The target is a cistern family PEP-CTERM protein from Sphingomonadales.

Target sequence: MAGAPAQAAYLFDENGDSADIVFDGFSGNSANTIPGLSASLRLTLLSGAQTRGYLFSYVLQNTSTAGGSQSRVSGFAFNSTPDVRLVSTLGEFSNVILDGRYPNGIGDVEICLTGSNSCQGGGRLGATRGDPASGVFFLGFDRSQRSVTLSDFFVRYQSLSGLNRVTSASGQEVTTAVPEPG

Starting minibinder: MDFEKYRITKEAYEELKREYPNVTYMEGRFKGEDEILYIVILPNGKAYPFVFDDDEPDEDLSELLEEIKKE

Computed backbone of the complex, before any changes:
């Protein structure tokens, strides 16, 4: 696997641009991966390319095969370049927290969508297996942006069972370990 | 130029949502601020952030209403 940190960067400069992000799961630190925890996030820029306000839709899927029937992906987080002035949300994750923190060695996250009052998760909301979480979020900037780059994606897993007493975890974007055919 | 923050009563905001259900109503925050904003987002990407203030609401929402009617 190319060892660049979870820093695939996704540039959005036209309405309709999309990105698909796939996540692992880990507890303690990102090297302690938990087999069978996984998620995917699809982002689509709905409107606002080249303006001060970029409106995205999201669909977050819990693709885990482990962690029990009650497992949920309880939120996600990312960074925006340039820095946002304003973030808003609507949908399954009805709260946004700016400059919060994720556990398991991740630390600071810039934009955090959650269904609770905590960036780390909580409550009962999120994507269960087979039941995606969807909604929209809006990024507002001090001035019009020719493009917006999103990066440093993370997710939270909660309500886990059957994982040797691990009840919550985090995930980061997975980069492939197999080089592309050349 | 920064986003302007408007003051609105909760009742007036709920009436706005009933009268103009075709625009998007979201909750959010300015970076570095804890106050919850109630944000009207138009299809063209313009955003109007509100805070609830039942004592001293802004009296003139005509710019927002004109922009909504264009949509």
């Amino acid at each position: 696997m190319a060892g660049a940190p979870a820093q695939a960067a996704y540039l959005f400069d036209e309405n309709g641009d999309s990105a698909d992000i796939v996540f692992d799961g880990f507890s303690g630190n990102s090297a302690n991966t938990i087999p069978g925890l996984s998620a995917s996030l699809r982002l689509t820029l709905l409107s606002g390319a080249q303006t001060r306000g970029y409106l995205f839709s999201y669909v977050l899927q819990n693709t885990s095969t482990a962690g029990g029937s009650q497992s949920r992906v309880s939120g996600f987080a990312f960074n925006s370049t340039p820095d946002v002035r304003l973030v808003s949300t609507l949908g399954e994750f009805s709260n946004v927290i700016l400059d919060g923190r994720y556990p398991n060695g991740i630390g600071d996250v810039e934009i955090c969508l959650t269904g609770s009052n905590s960036c780390q998760g909580g409550g009962r909301l999120g994507a269960t297996r087979g039941d995606p979480a969807s909604g929209v979020f809006f990024l507002g900037f001090d001035r019009s942006q020719r493009s917006v780059t999103l990066s440093d994606f993370f997710v939270r897993y909660q309500s886990l069972s059957g994982l040797n007493r691990v009840t919550s975890a985090s995930g980061q974007e997975v980069t492939t370990a197999v080089p592309e055919p050349g | 130029m920064d986003f302007e923050k408007y003051r609105i009563t909760k009742e007036a905001y709920e009436e706005l949502k009933r009268e103009y259900p075709n625009v998007t109503y979201m909750e959010g925050r300015f970076k570095g601020e804890d106050e919850i904003l109630y944000i009207v987002i138009l299809p063209n990407g313009k955003a109007y952030p509100f805070v609830f203030d039942d004592d001293e609401p802004d009296e003139d929402l005509s710019e927002l209403l004109e922009e909504i009617k264009k949509e």

The structures here are computer models, so every effect on binding is a prediction rather than a measurement.

## Phe30 to Ile

The first mutant changes the binder's phenylalanine 30 to isoleucine, and it is predicted to bind far worse than the starting design. In the binder's second strand, Phe30 rests against the target's Arg85 and Leu86. Isoleucine reaches the same residues, but a branched side chain may cover them less well than a flat ring. The binder's Met1 and Phe3 also lose hold of the target's Arg52, while its Arg29 picks up contact with Val96. We keep Phe30.

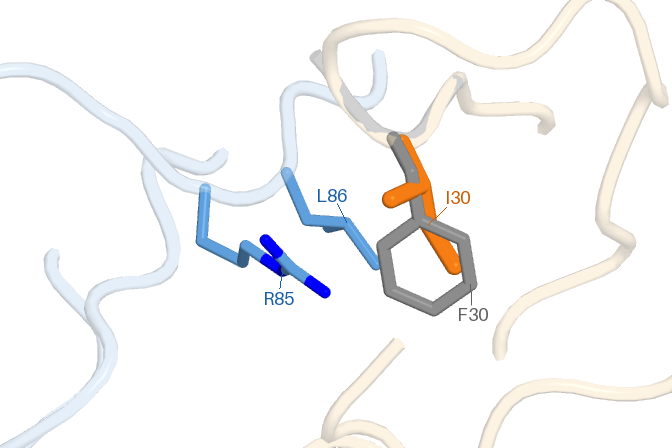
Phe30 to Ile beside the target's Arg85 and Leu86, with the old side chain in gray, the new one in orange and target residues in blue. Only one of the repeated predictions is pictured each time, with dashes for its possible hydrogen bonds; a bond that most other predictions lack is treated as absent in the text.

## Phe3 to His, Glu27 to Trp

Change phenylalanine 3 to histidine and glutamate 27 to tryptophan, and the modeled complex becomes less stable. Phe3, in the binder's opening loop, nestles among the target's Arg52, Arg85, Leu86, Gly140 and Phe141. The smaller, more polar histidine keeps only Arg85 and adds a hydrogen bond to Asp142. Nearby, the binder's Met1 loses its hydrogen bond to Arg52, and Asp2 its salt bridge to Arg85.

Trp27 keeps the backbone bond to the target's Thr89, lies against Thr89, Ser94 and Asn95, and hydrogen bonds to Ser94's backbone. The loosened loop may outweigh those gains, though this mutant can't separate the changes. Neither is kept.

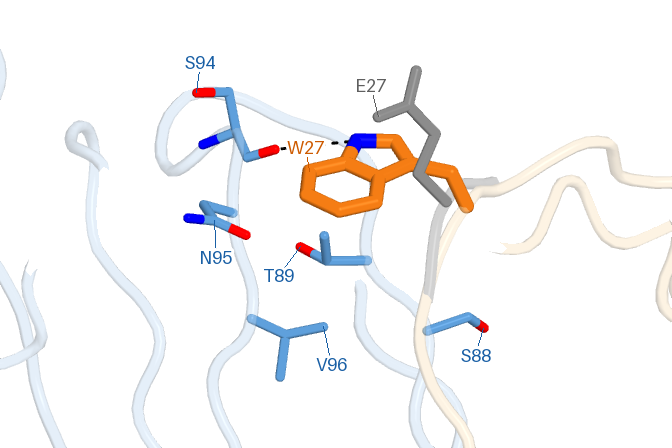
Glu27 to Trp, with the target's Ser88, Thr89, Ser94, Asn95 and Val96.

## Arg29 to Phe

Arginine 29 to phenylalanine brings a predicted loss in affinity. Arg29, in the second strand, pairs its backbone with the target's Val87, while its side chain hydrogen bonds to Asn95 and the backbone of Val96. Phenylalanine has no polar group to offer and keeps only the backbone pairing. The binder's Lys31 also trades its salt bridge to Asp99 for contact with Leu98. Any of this could contribute, and the starting design stays in place.

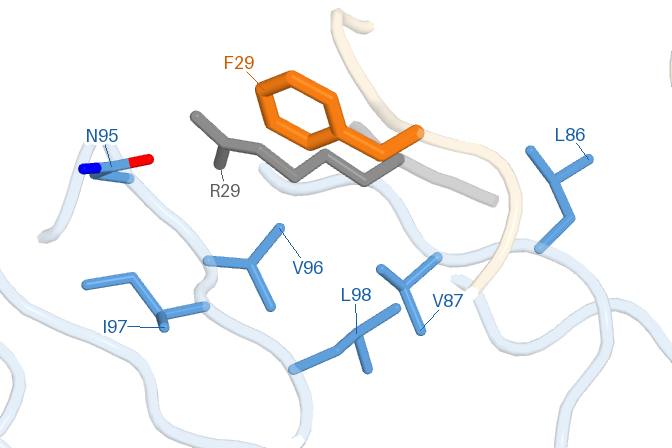
Arg29 to Phe, with the target's Leu86, Val87 and Asn95 through Leu98.

## Glu27 to Lys

With glutamate 27 changed to lysine, the binder is predicted to be better than the starting design. Both residues make the same backbone hydrogen bond to the target's Thr89, so the contacts don't explain the gain. Swapping a negative charge for a positive one might help over a longer range. This mutant becomes the best design so far, and Lys27 carries forward.

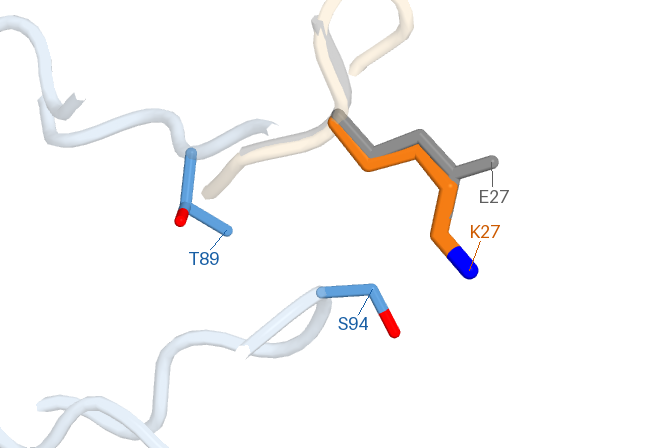
Glu27 to Lys, with the target's Thr89 and Ser94.

## Met1 to Asp, Arg29 to Ser

If methionine 1 becomes aspartate and arginine 29 becomes serine, the complex is expected to be about as stable as with the best design so far. Met1 now only grazes the target's Arg52, Asp142 and Arg143, and aspartate similarly skims Arg52 and Asp142. Ser29 keeps the backbone bond to Val87 but loses those to Asn95 and Val96. Unless the changes offset each other, arginine's side-chain bonds seem dispensable. Neither change is adopted.

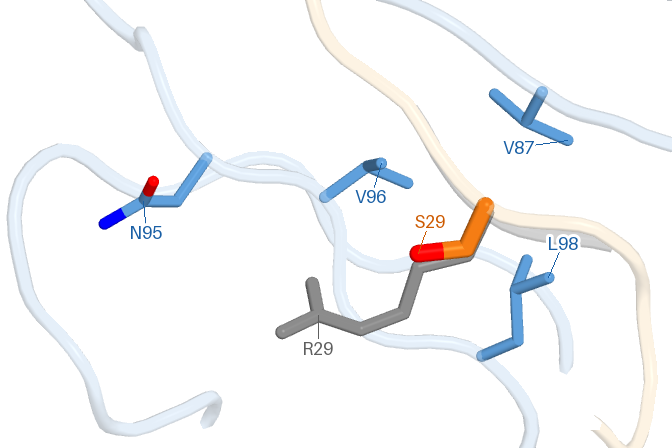
Arg29 to Ser, with the target's Val87, Asn95, Val96 and Leu98.

## Tyr25 to Arg, Arg29 to Gln

Tyrosine 25 to arginine, together with arginine 29 to glutamine, gives a large drop in computed affinity. Position 25, in the second strand, only brushes the target's Leu90 with either side chain. Gln29 loses the same bonds that serine did, and the binder's Phe3 shifts from Arg85 toward Phe138. These contacts don't account for so large a drop. Tyr25 might support the binder's own fold, but neither change can be singled out, and both are dropped.

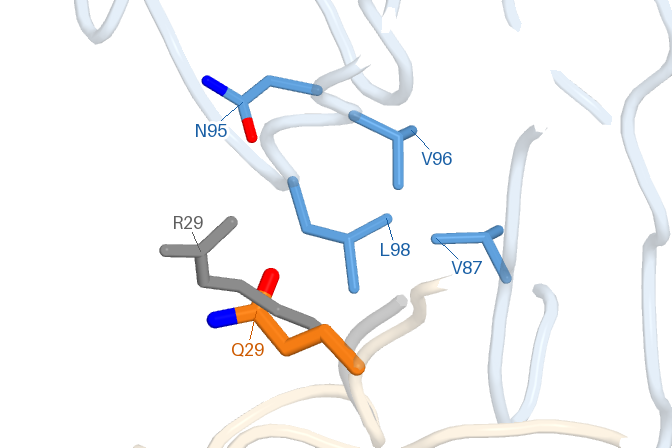
Arg29 to Gln, with the target's Val87, Asn95, Val96 and Leu98.

## Met1 to Gly, Glu33 to Asp

The mutant with methionine 1 changed to glycine and glutamate 33 to aspartate is predicted to bind about as well as the best design so far. Gly1 still skims the target's Arg52 and Asp142. Glu33, in the loop after the second strand, forms a salt bridge with Arg85 that the shorter aspartate doesn't maintain. Meanwhile the binder's Phe3 gains contact with Phe138, and Met26 with Leu55. The bridge may be worth little, or the new packing may compensate. Neither change carries forward.

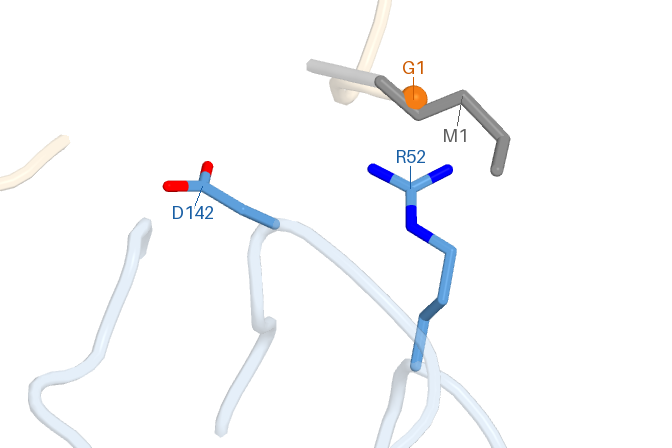
Met1 to Gly, with the target's Arg52 and Asp142.

## Asn22 to Gly

Changing asparagine 22 to glycine leaves the modeled stability of the complex about the same. This loop position has no lasting contact with the target before or after, which probably explains the tolerance. The binder's Phe3 slips off the target's Arg85 at no apparent cost. We stay with Asn22.

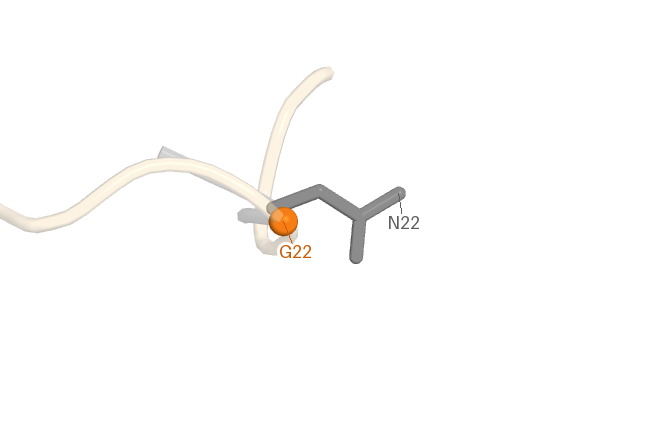
Asn22 to Gly, with no target residue near enough to draw.

## Met1 to His, Met26 to Ile

Methionine 1 to histidine plus methionine 26 to isoleucine causes a large predicted loss in affinity. The mutant can't be placed reliably on the target, so there are no new contacts to read. Met1 is peripheral, whereas Met26 reaches from the second strand across the target's Ser88, Thr89, Leu90, Val136, Phe137 and Phe138. A long, flexible methionine can mold itself to such a largely hydrophobic patch, while isoleucine is bulky close to the backbone. That makes position 26 the likelier cause, though it isn't tested alone. Both methionines stay.

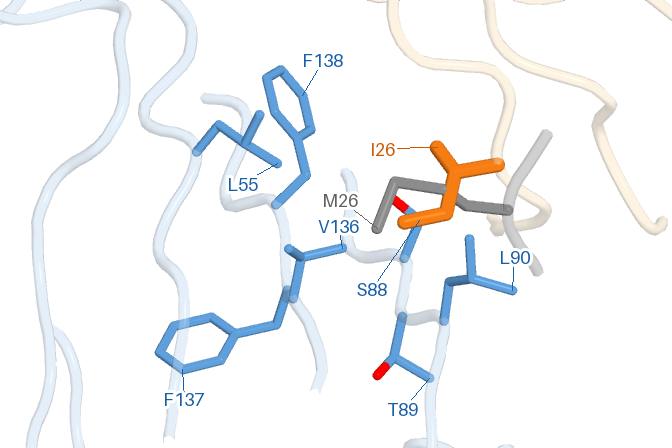
Met26 to Ile, with the target's Leu55, Ser88 through Leu90 and Val136 through Phe138.

## Asp2 to Asn, Ala47 to Gly

With aspartate 2 changed to asparagine and alanine 47 to glycine, the binder is expected to be worse than the best design so far. Asp2 lies against the target's Arg85 and forms a salt bridge with it, although it also sits near the like-charged Asp142. Neutral asparagine makes no lasting contact. In the fourth strand, Ala47 touches the target's Phe138 with a methyl group that glycine lacks, and glycine also tends to destabilize strands. Either change could be responsible, and neither is kept.

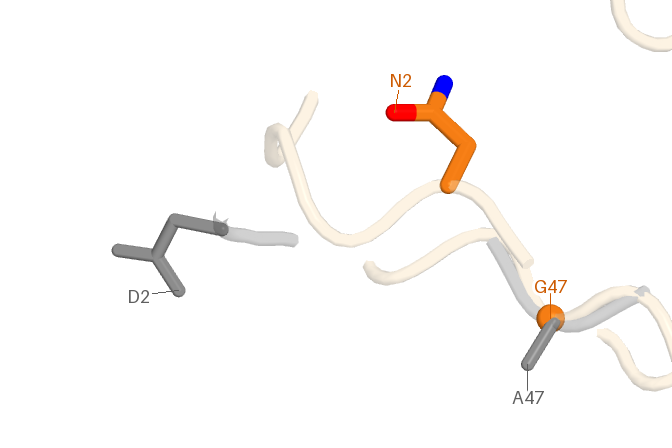
Asp2 to Asn and Ala47 to Gly, with the old binder laid onto the new pose and no target residue near enough to draw.

## Arg29 to Tyr

If arginine 29 becomes tyrosine, the complex is predicted to be about as stable as before. Tyrosine keeps the backbone bond to the target's Val87 and gives up the side-chain hydrogen bonds, resting against Val96 instead. That packing may be a fair trade. Phenylalanine, tried before Lys27 was in place, lacked it, but so did the tolerated serine mutant, so no simple side-chain rule fits this position. Arg29 remains.

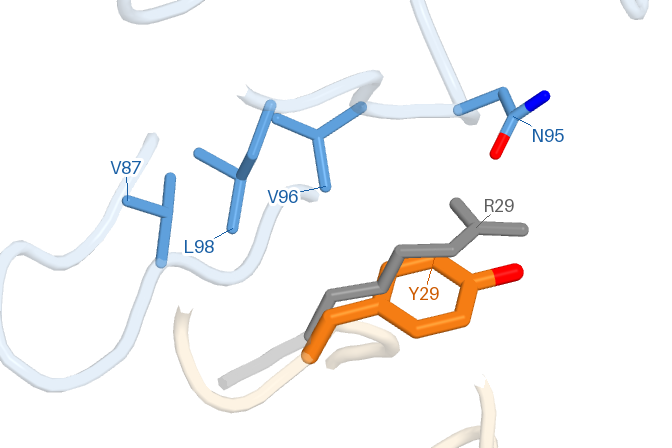
Arg29 to Tyr, with the target's Val87, Asn95, Val96 and Leu98.

## Tyr25 to Phe, Glu33 to Gly

Tyrosine 25 to phenylalanine, paired with glutamate 33 to glycine, lowers the computed affinity. Phe25 brushes the target's Leu90 just as tyrosine does, and Gly33 loses the salt bridge to Arg85. The Asp33 mutant lost that bridge too and held steady, so it is an incomplete explanation. A floppier loop, the missing negative charge or the lost tyrosine hydroxyl could each matter. Both changes are set aside.

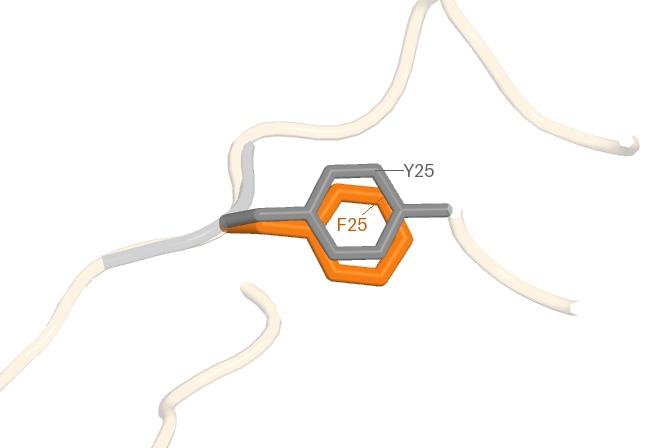
Tyr25 to Phe, with no target residue near enough to draw.

## Lys31 to Glu

Changing lysine 31 to glutamate makes a worse predicted binder than the best design so far. Just past the second strand, Lys31 pairs its backbone with the target's Arg85 and forms salt bridges with Asp99 and Glu110. Glutamate keeps the pairing and adds contact with Arg85, but it loses the bridges and puts a negative charge near Asp99. The binder's Ile39 also leaves Ser88. Attraction turning to repulsion is the likely reason for the loss, and Lys31 stays.

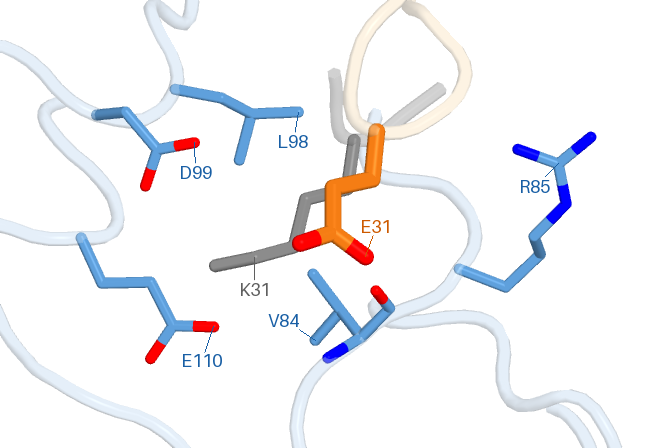
Lys31 to Glu, with the target's Val84, Arg85, Leu98, Asp99 and Glu110.

## Lys27 to Gly

With lysine 27 changed to glycine, the modeled complex is less stable. The backbone bond to the target's Thr89 survives, but the binder's Arg29 loses its hydrogen bonds to Asn95 and Val96. Other mutants do without those, so the cause may instead be a more flexible strand or the loss of the positive charge. We keep Lys27.

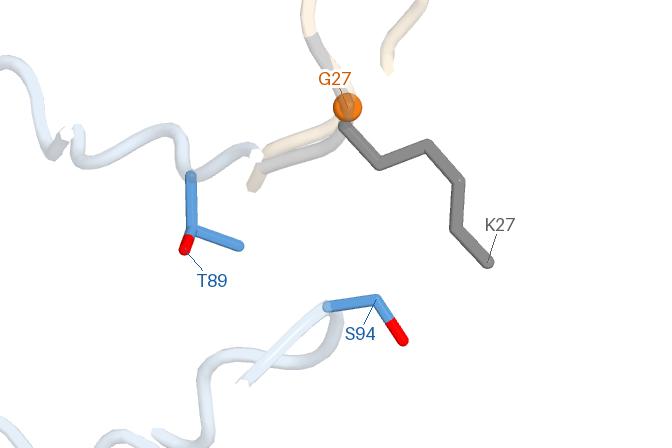
Lys27 to Gly, with the target's Thr89 and Ser94.

## Thr24 to Leu, Ile41 to Leu

Threonine 24 to leucine, along with isoleucine 41 to leucine, yields a predicted gain in affinity. Thr24, in the second strand, only grazes the target's Leu90, while the longer, nonpolar leucine settles against both Leu90 and Leu55. In the third strand, Leu41 keeps isoleucine's contact with Phe138 and also reaches Leu55. Together they appear to cover more of the hydrophobic patch that Met26 occupies, though the credit can't be divided. Both join Lys27 in the new best design so far.

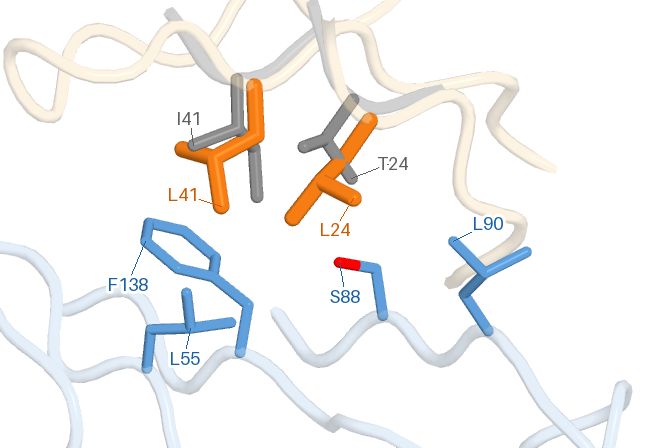
Thr24 to Leu and Ile41 to Leu, with the target's Leu55, Ser88, Leu90 and Phe138.

## Phe3 to Arg, Gly28 to Phe

The mutant changing phenylalanine 3 to arginine and glycine 28 to phenylalanine is predicted to bind far worse than the best design so far. The model finds no convincing way to seat it. Phe3 lies among the target's Arg52, Arg85, Leu86 and Gly140, where another arginine could be repelled. Gly28, in the second strand, passes close to Val87, Ser88 and Val96, and a ring there might pry the paired strands apart. Either could be enough, and neither change is kept.

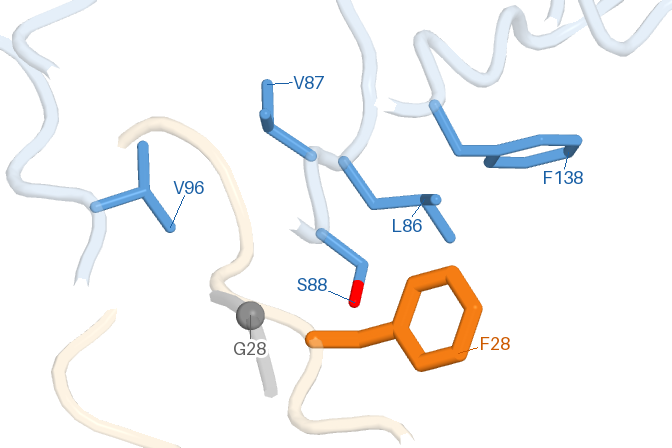
Gly28 to Phe, with the target's Leu86, Val87, Ser88, Val96 and Phe138.

## What this target wants

The best design overall carries Leu24, Lys27 and Leu41. It is predicted to bind far better than the starting design, with a confidently modeled interface.

Final sequence: MDFEKYRITKEAYEELKREYPNVLYMKGRFKGEDEILYIVLLPNGKAYPFVFDDDEPDEDLSELLEEIKKE

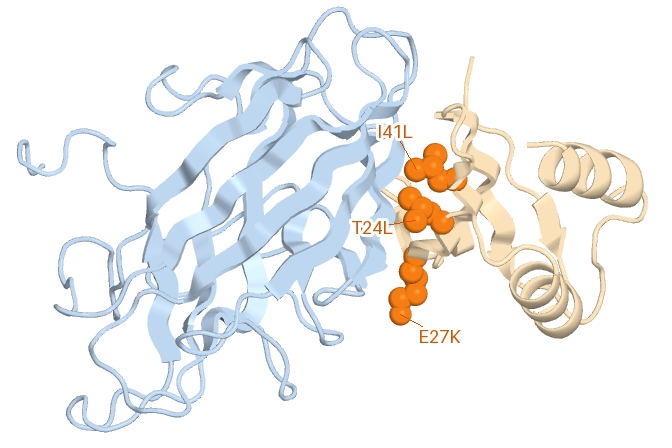
The final complex, with the target in pale blue, the binder in pale orange and side chains that differ from the start as orange spheres.

The predictions favor a binder that pairs strand to strand with the target, with the backbones of binder positions 27, 29 and 31 bonding to the target's Thr89, Val87 and Arg85. Alongside, they favor nonpolar cover for the target's Leu55, Leu90 and Phe138, supplied by the binder's Leu24, Met26, Leu41 and Ala47. Aromatic rings at binder positions 3 and 30 suit the surface around the target's Arg85 and Leu86. Lysine is preferred at 31, facing the target's Asp99 and Glu110, and at 27 for less clear reasons. Binder positions 1 and 22 look more forgiving, and 29 accepts some replacements.

The clearest things to avoid, by these predictions, are isoleucine at binder position 30, glutamate at 31, glycine or glutamate at 27, and phenylalanine at 29. Evidence from paired changes also argues, less firmly, against a polar residue at 3, branching at 26, bulk at 28, and replacing Tyr25.